The target was an N-acetyltransferase domain-containing protein from Gammaproteobacteria.

Target sequence: MTAAIIRFAKPEEASVISELALRSKGYWGYDPAFLASCKEELTYNESQLSSQTYCVKVAELNEHTITGFFALNFLESEHPELEALFIDPNFVGQGWGKFLLSEAITVAKTYKAKSIKLQSDPFAENFYLANGAVKVAETESHSIPGRFLPLLEICL

Starting minibinder sequence: QKKFDMTPERRKEIIEELKKEMPNVKTDEELIDLISKFVKKYGAKTIREFVIMQDLVMDVYEEYNN

Predicted structure:
Amino acid sequence: MTAAIIRFAKPEEASVISELALRSKGYWGYDPAFLASCKEELTYNESQLSSQTYCVKVAELNEHTITGFFALNFLESEHPELEALFIDPNFVGQGWGKFLLSEAITVAKTYKAKSIKLQSDPFAENFYLANGAVKVAETESHSIPGRFLPLLEICL
Amino acid sequence: QKKFDMTPERRKEIIEELKKEMPNVKTDEELIDLISKFVKKYGAKTIREFVIMQDLVMDVYEEYNN
């Protein structure tokens, strides 16, 4: 039986999850120049993983394999932002995304947030819509001026 | 009143207290209320401290019901 858990990311795992985020983004076939332009936004540091306002958790298989992670930003605690949900390409299509999203929703709901907000990668939009999100707008990317992304909301 | 401090000793004390509460937790609302109660009782203030307590309550709940 596979032993799967979700736990806090450890501060020393900052480079591991940053590399995972970049691999996950690249899974969709983005060219290298575009991925390079996203690198700063996809890079996590130890202070973010230790932050008192972030909740960063990894999915771990068999005590040593990180299959994915999410990051919730509670700066606006009634409407936390899901800033990241990334699955290692080797584990795509096995339910890890839903597993991680369910935990993020549970954290926010139990904290009594009203909703979760997120800017979705276009390739991930249908995943979120199938899991309780609704599209509420399109918003300009923080990283790439002129690019507009779906703004989604999960009501809690 | 008290600072949040999840030492191994405090963790064991919380688990024993939680085990006494589990027979009374029948609904999702009661489970969420129990999490809120323990968050307040043990002084969890930040989102990280809240989630540490939430995870502990959920672990005990799942063990009790499995």

All structures, and all judgments of whether a change strengthened, weakened or maintained binding, were computed rather than measured.

## Mutant 1: V51A

The substitution V51A, in helix 3 of the binder, lowered predicted affinity. Alanine removed two methyl groups and hence some hydrophobic surface. Neither the mutant nor the starting design could be placed reliably on the target, so the decline could not be traced to a lost contact. The starting design remained the parent, meaning the best design so far and the basis for the next mutant.

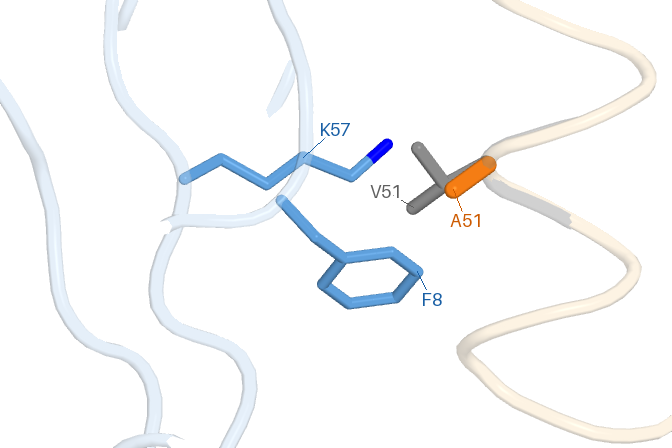
V51A near target F8 and K57, with the parent overlaid on the mutant's pose, the old side chain in gray, the new one in orange and target residues in blue. Throughout, dashed lines are the polar contacts of just the one model drawn; the text goes by what most predictions agree on, which may be fewer bonds.

## Mutant 2: F50M and D55E

A mutant combining F50M and D55E in helix 3 underperformed the parent in silico. The first substitution exchanged an aromatic ring for a flexible thioether, and the second lengthened an acidic side chain by one methylene. The binding mode stayed uncertain, and the two effects could not be separated. Both substitutions were dropped.

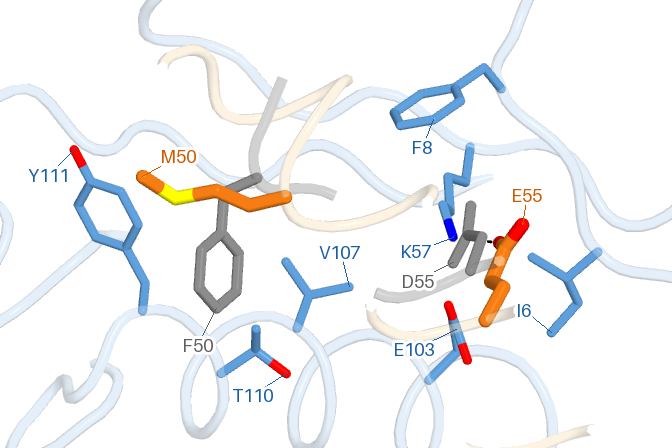
F50M and D55E with target I6, F8, K57, E103, V107, T110 and Y111.

## Mutant 3: F50W

With F50W, the binder was predicted to bind worse. Tryptophan kept this helix 3 position aromatic while adding bulk and a hydrogen-bond donor. A larger ring can bury more surface where there is room for it, but no well-defined complex emerged, and phenylalanine was retained.

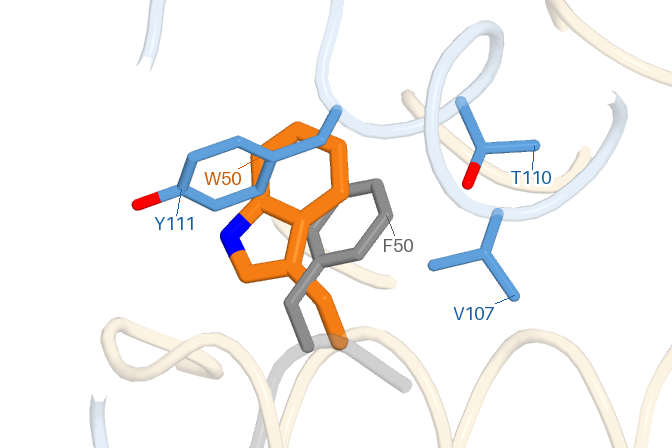
F50W with target V107, T110 and Y111.

## Mutant 4: R48F

R48F, near the start of helix 3, was predicted to destabilize the complex and was discarded. It traded the positive charge and hydrogen-bond donors of arginine for a rigid, nonpolar ring. Neither model offered dependable contacts that could show which of these differences mattered.

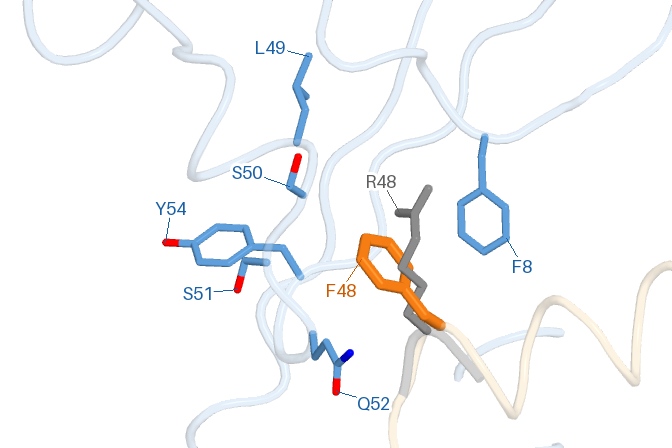
R48F with target F8, L49, S50, S51, Q52 and Y54.

## Mutant 5: T46F and I47L

Predicted affinity was lower when T46F, in the loop before helix 3, was paired with I47L, at the first position of that helix. A threonine just ahead of a helix can cap it through its hydroxyl, which phenylalanine lacks, while leucine differs from isoleucine only in its branching. With the binder's placement unresolved, neither change could be singled out, and the parent was kept.

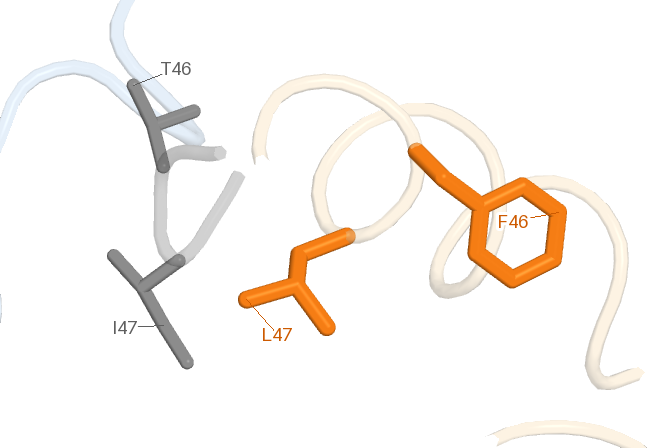
T46F and I47L, with the parent superimposed on the mutant's pose and no target residue near enough to draw.

## Mutant 6: V51L

The V51L mutant underperformed in silico and was set aside. Leucine is larger than valine and generally more favorable in a helix, yet it ranked below the parent, as the smaller alanine had. The position thus showed no simple trend with size, and the modelled complexes were too uncertain to explain why.

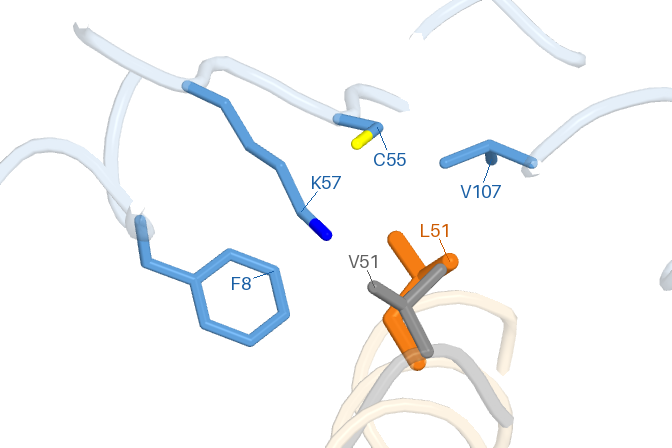
V51L with target F8, C55, K57 and V107.

## Mutant 7: R48Q and F50K

Together, R48Q and F50K gave a mutant that was predicted to bind worse than the parent. The pair moved a positive charge two residues along helix 3 and removed an aromatic ring, making the segment more polar. No trustworthy interface was available to apportion the effect, and neither substitution was adopted.

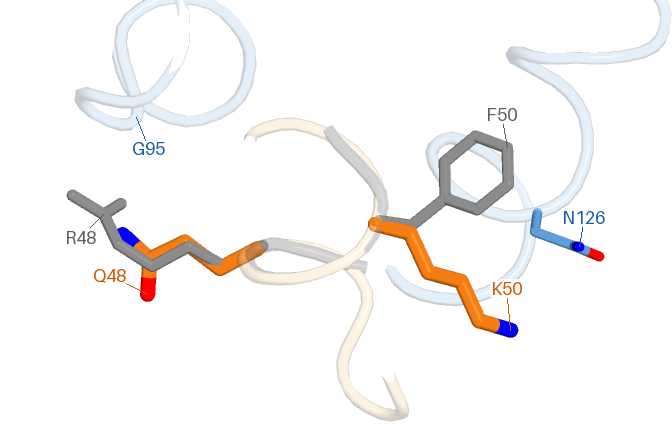
R48Q and F50K with target G95 and N126, the parent overlaid on the mutant's pose.

## Mutant 8: F50M

On its own, F50M lowered predicted affinity. Methionine was therefore unfavorable even without D55E, although this did not establish what D55E would do alone. Its flexible chain may have been a poor replacement for a flat ring, but the docking was too ambiguous to test that inference. The parent was unchanged.

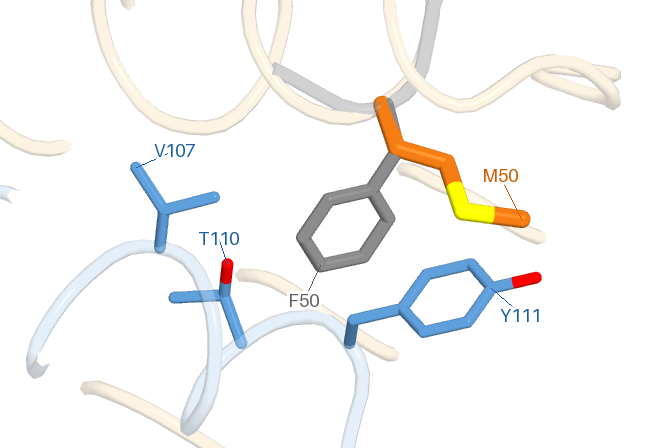
F50M with target V107, T110 and Y111.

## Mutant 9: R48V

The R48V substitution was predicted to destabilize the complex. Short, branched valine, like phenylalanine before it, removed both charge and side-chain hydrogen bonding from this helix 3 position. The two results suggested that hydrophobicity could not stand in for arginine, though no reliable contacts supported this reading. R48 was retained.

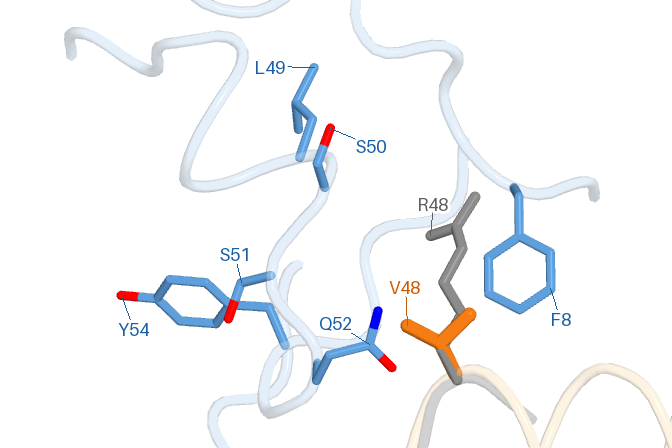
R48V with target F8, L49, S50, S51, Q52 and Y54.

## Mutant 10: F50L

F50L underperformed the parent in silico and was not carried forward. Leucine preserved hydrophobic character but gave up the aromatic face. Phenylalanine had now ranked above tryptophan, methionine and leucine in single substitutions, possibly reflecting a preference for its shape, although the binder's position on the target remained undetermined.

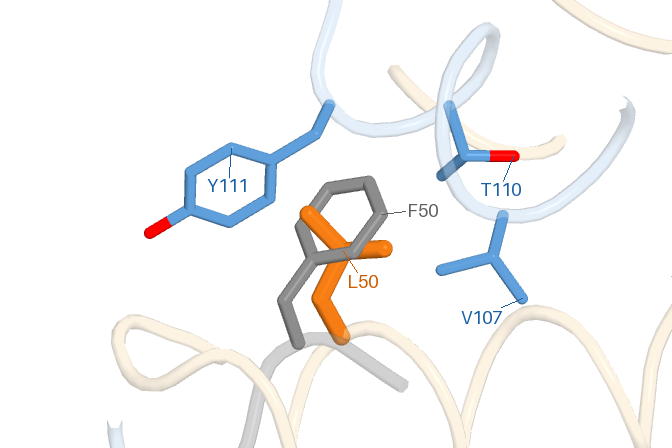
F50L with target V107, T110 and Y111.

## Mutant 11: I47K

Predicted affinity fell with I47K, so isoleucine stayed. Lysine replaced a compact hydrophobic group with a positive charge at the amino end of helix 3, where such a charge tends to oppose the helix dipole. The models did not settle on an interface that could account for the result.

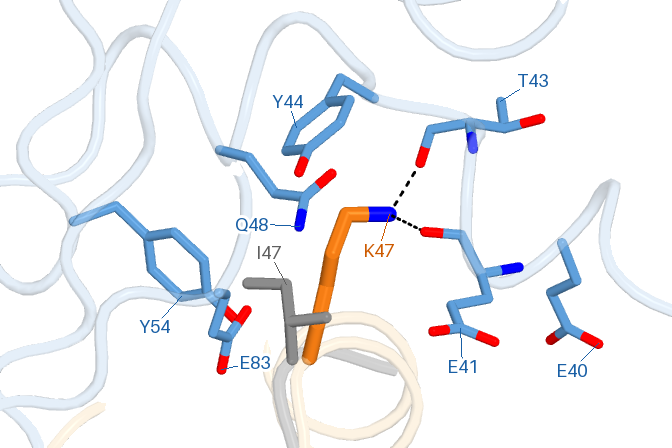
I47K with target E40, E41, T43, Y44, Q48, Y54 and E83, the parent superimposed on the mutant's pose.

## Mutant 12: I47D

The I47D mutant was predicted to bind worse and was rejected. Aspartate usually suits the first turn of a helix, so the helix dipole could not explain both this result and that of lysine. Loss of nonpolar surface was a more plausible common cause, but the binding geometry was again too doubtful to confirm it.

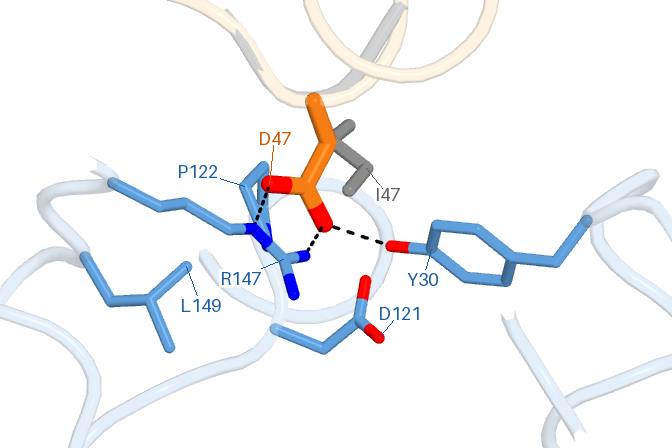
I47D with target Y30, D121, P122, R147 and L149, the parent overlaid on the mutant's pose.

## Mutant 13: V39A

V39A, in helix 2, outperformed the parent in silico by a wide margin and became the new parent. The binder now adopted a well-defined position on the target, yet A39 made no persistent contact with it, so direct interactions did not explain the gain. Alanine is smaller than valine and more favorable in helices, and it may have stabilized helix 2 or let neighboring parts of the binder settle into a better arrangement.

In this complex, binder I32 lay against target K109 and T110, and binder D33 formed a salt bridge with target K112. The backbone of binder K45 hydrogen-bonded to target Y111, while binder I47 nestled among target T53, F74, V107 and Y111.

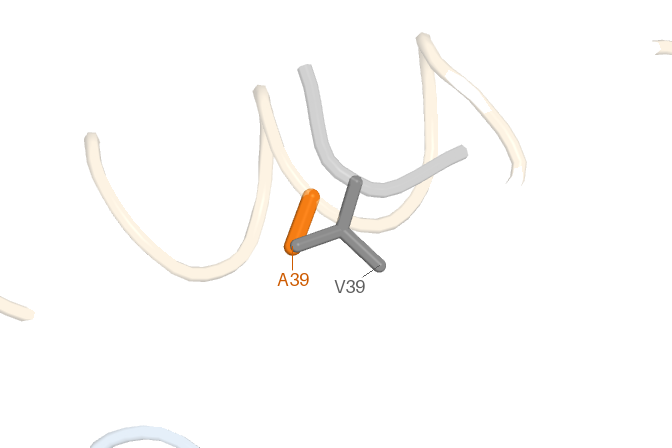
V39A, with no target residue close enough to be shown.

## Mutant 14: I32D and K45I

The modelled interface deteriorated sharply when I32D, in helix 2, was combined with K45I, in the following loop. The mutant no longer had a reliable binding mode. In the parent, I32 had rested against target K109 and T110, whose nonpolar portions probably suited isoleucine better than a short carboxylate, despite the lysine's charge. Binder K45 had bonded to target Y111 through its backbone, which isoleucine could in principle still do, although branching might have altered the loop. Either substitution could have been responsible, and both were dropped.

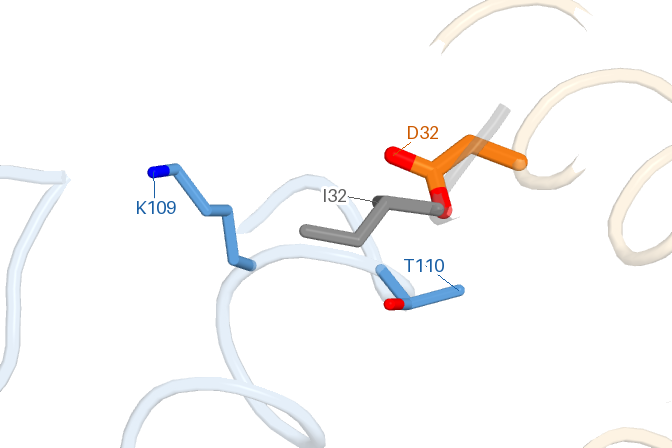
I32D with target K109 and T110.

## Mutant 15: I47Y

Introducing I47Y made predicted affinity much lower. Isoleucine had occupied a largely nonpolar patch formed by target T53, F74, V107 and Y111, whereas the tyrosine mutant could not be positioned with confidence. The long, rigid phenol probably did not fit the available space, even with aromatic neighbors on the target. The V39A parent was kept.

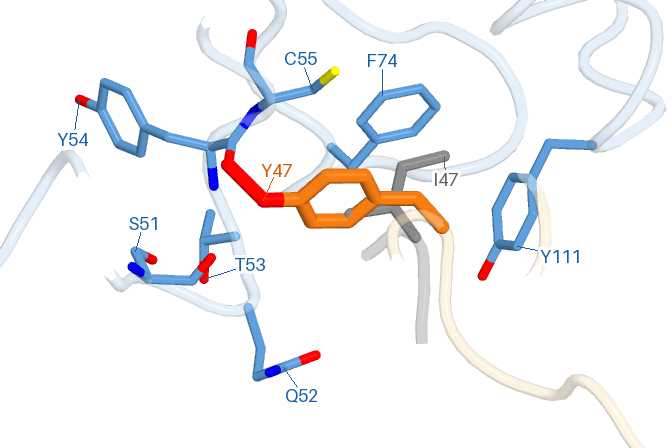
I47Y with target S51, Q52, T53, Y54, C55, F74 and Y111.

## Mutant 16: D33Y

D33Y, in helix 2, was predicted to destabilize the complex severely and was discarded. The parent's aspartate had paired with the positive charge of target K112, a salt bridge that neutral tyrosine could not reproduce. The defined binding mode was lost as well, suggesting that the charge pair helped orient the binder, although the added bulk may also have interfered.

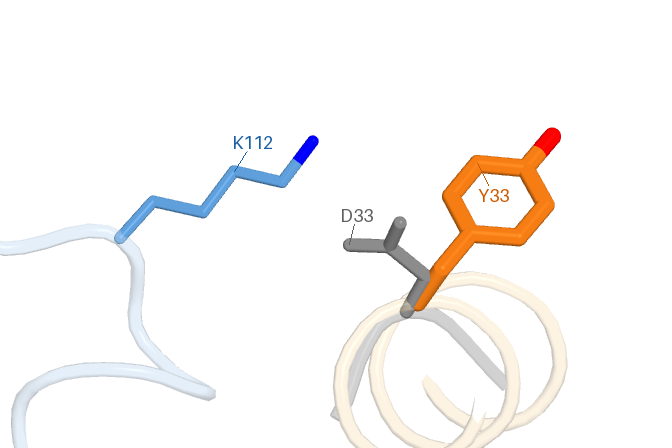
D33Y with target K112.

## Mutant 17: F38Y and I47P

With F38Y in helix 2 and I47P in helix 3, the binder was predicted to bind far better, and both substitutions joined V39A in the parent. Position 38 gained a hydroxyl but had no consistent target contact before or after. P47 kept the contacts of isoleucine with target T53, F74 and Y111, though not with V107. Nearby, binder R48 gained a backbone-to-backbone hydrogen bond with target Q52, and binder I52 came into contact with target F8.

Proline disrupts the middle of a helix but is well accommodated at its start. Its compact, nonpolar ring may have stiffened this junction and allowed helix 3 to sit more snugly on the target. Because the substitutions arrived together, however, an indirect contribution from Y38 could not be excluded.

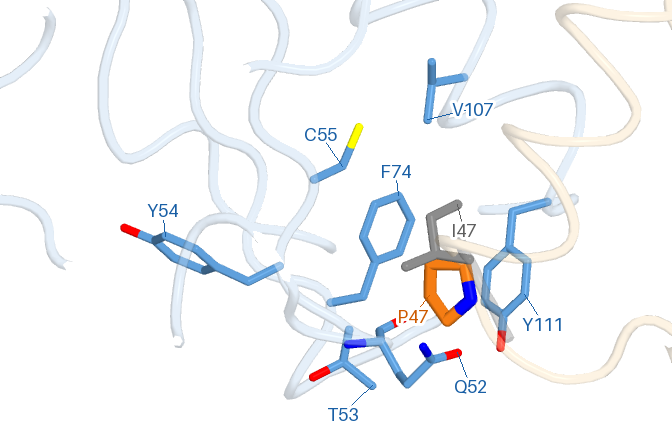
I47P with target Q52, T53, Y54, C55, F74, V107 and Y111.

## Mutant 18: P47L

P47L caused the modelled interface to deteriorate greatly, and proline was retained. Whereas P47 had fitted against target T53, F74 and Y111, leucine left the binder without a dependable placement. Hydrophobicity alone was evidently insufficient. Since isoleucine had supported a defined complex in an earlier parent, the position probably favored nonpolar bulk held close to the backbone. The result showed that proline mattered in the presence of Y38, but did not reveal what F38Y itself contributed.

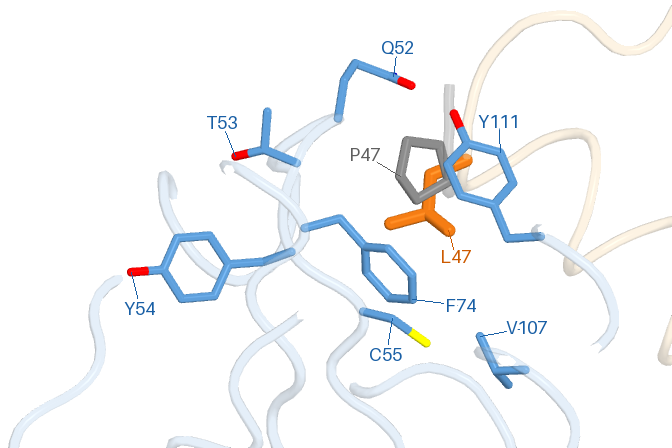
P47L with target Q52, T53, Y54, C55, F74, V107 and Y111.

## Final design and target preferences

The best design was mutant 17, carrying F38Y, V39A and I47P. It far outperformed the starting design in silico, and its interface was predicted with confidence.

Final sequence: QKKFDMTPERRKEIIEELKKEMPNVKTDEELIDLISKYAKKYGAKTPREFVIMQDLVMDVYEEYNN

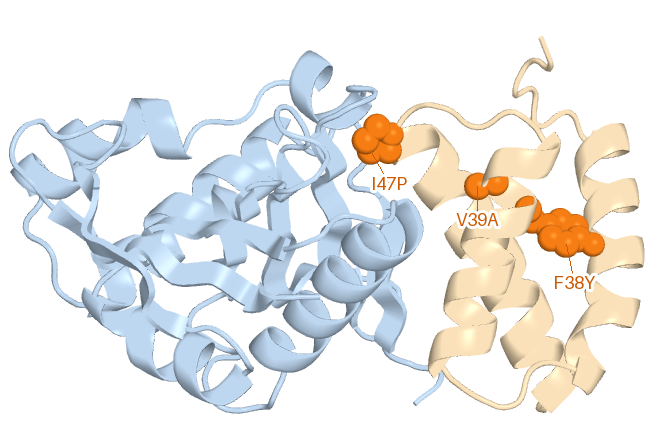
The whole final complex, with the target in pale blue, the binder in pale orange and side chains that differ from the starting design as orange spheres.

The predictions favored a binder whose helix 3 covered the target's hydrophobic surface with closely fitting nonpolar side chains. Binder P47 met target T53, F74 and Y111, and the ring of binder F50 lay against target T110 and Y111. The aliphatic binder residues V51 and I52 both contacted target F8, with V51 also reaching target V107. From helix 2, binder I32 and I35 extended this packing to target K109 and T110, respectively.

Polar groups completed the modelled interface. Binder R48 lay along target F8, S50 and Q52 and hydrogen-bonded to the backbones of target L49 and Q52. Further hydrogen bonds linked binder S36 to the target T110 backbone, the binder K45 backbone to target Y111, binder T46 to target Q52, and binder Q54 to target E103 and T110. The acidic binder residues D33 and D55 paired with target K112 and K57, respectively, although D55 also sat near the like charge of target E103.

Overall, the predictions favored a small alanine at binder position 39, away from direct contact, together with proline at 47 (tested only alongside Y38) and an acidic side chain at 33. They argued strongly against tyrosine at 33, tyrosine or leucine at 47, and the combination of I32D with K45I. More tentatively, because those comparisons lacked a defined complex, they favored keeping arginine at 48, phenylalanine at 50 and valine at 51, and avoiding either charge at 47.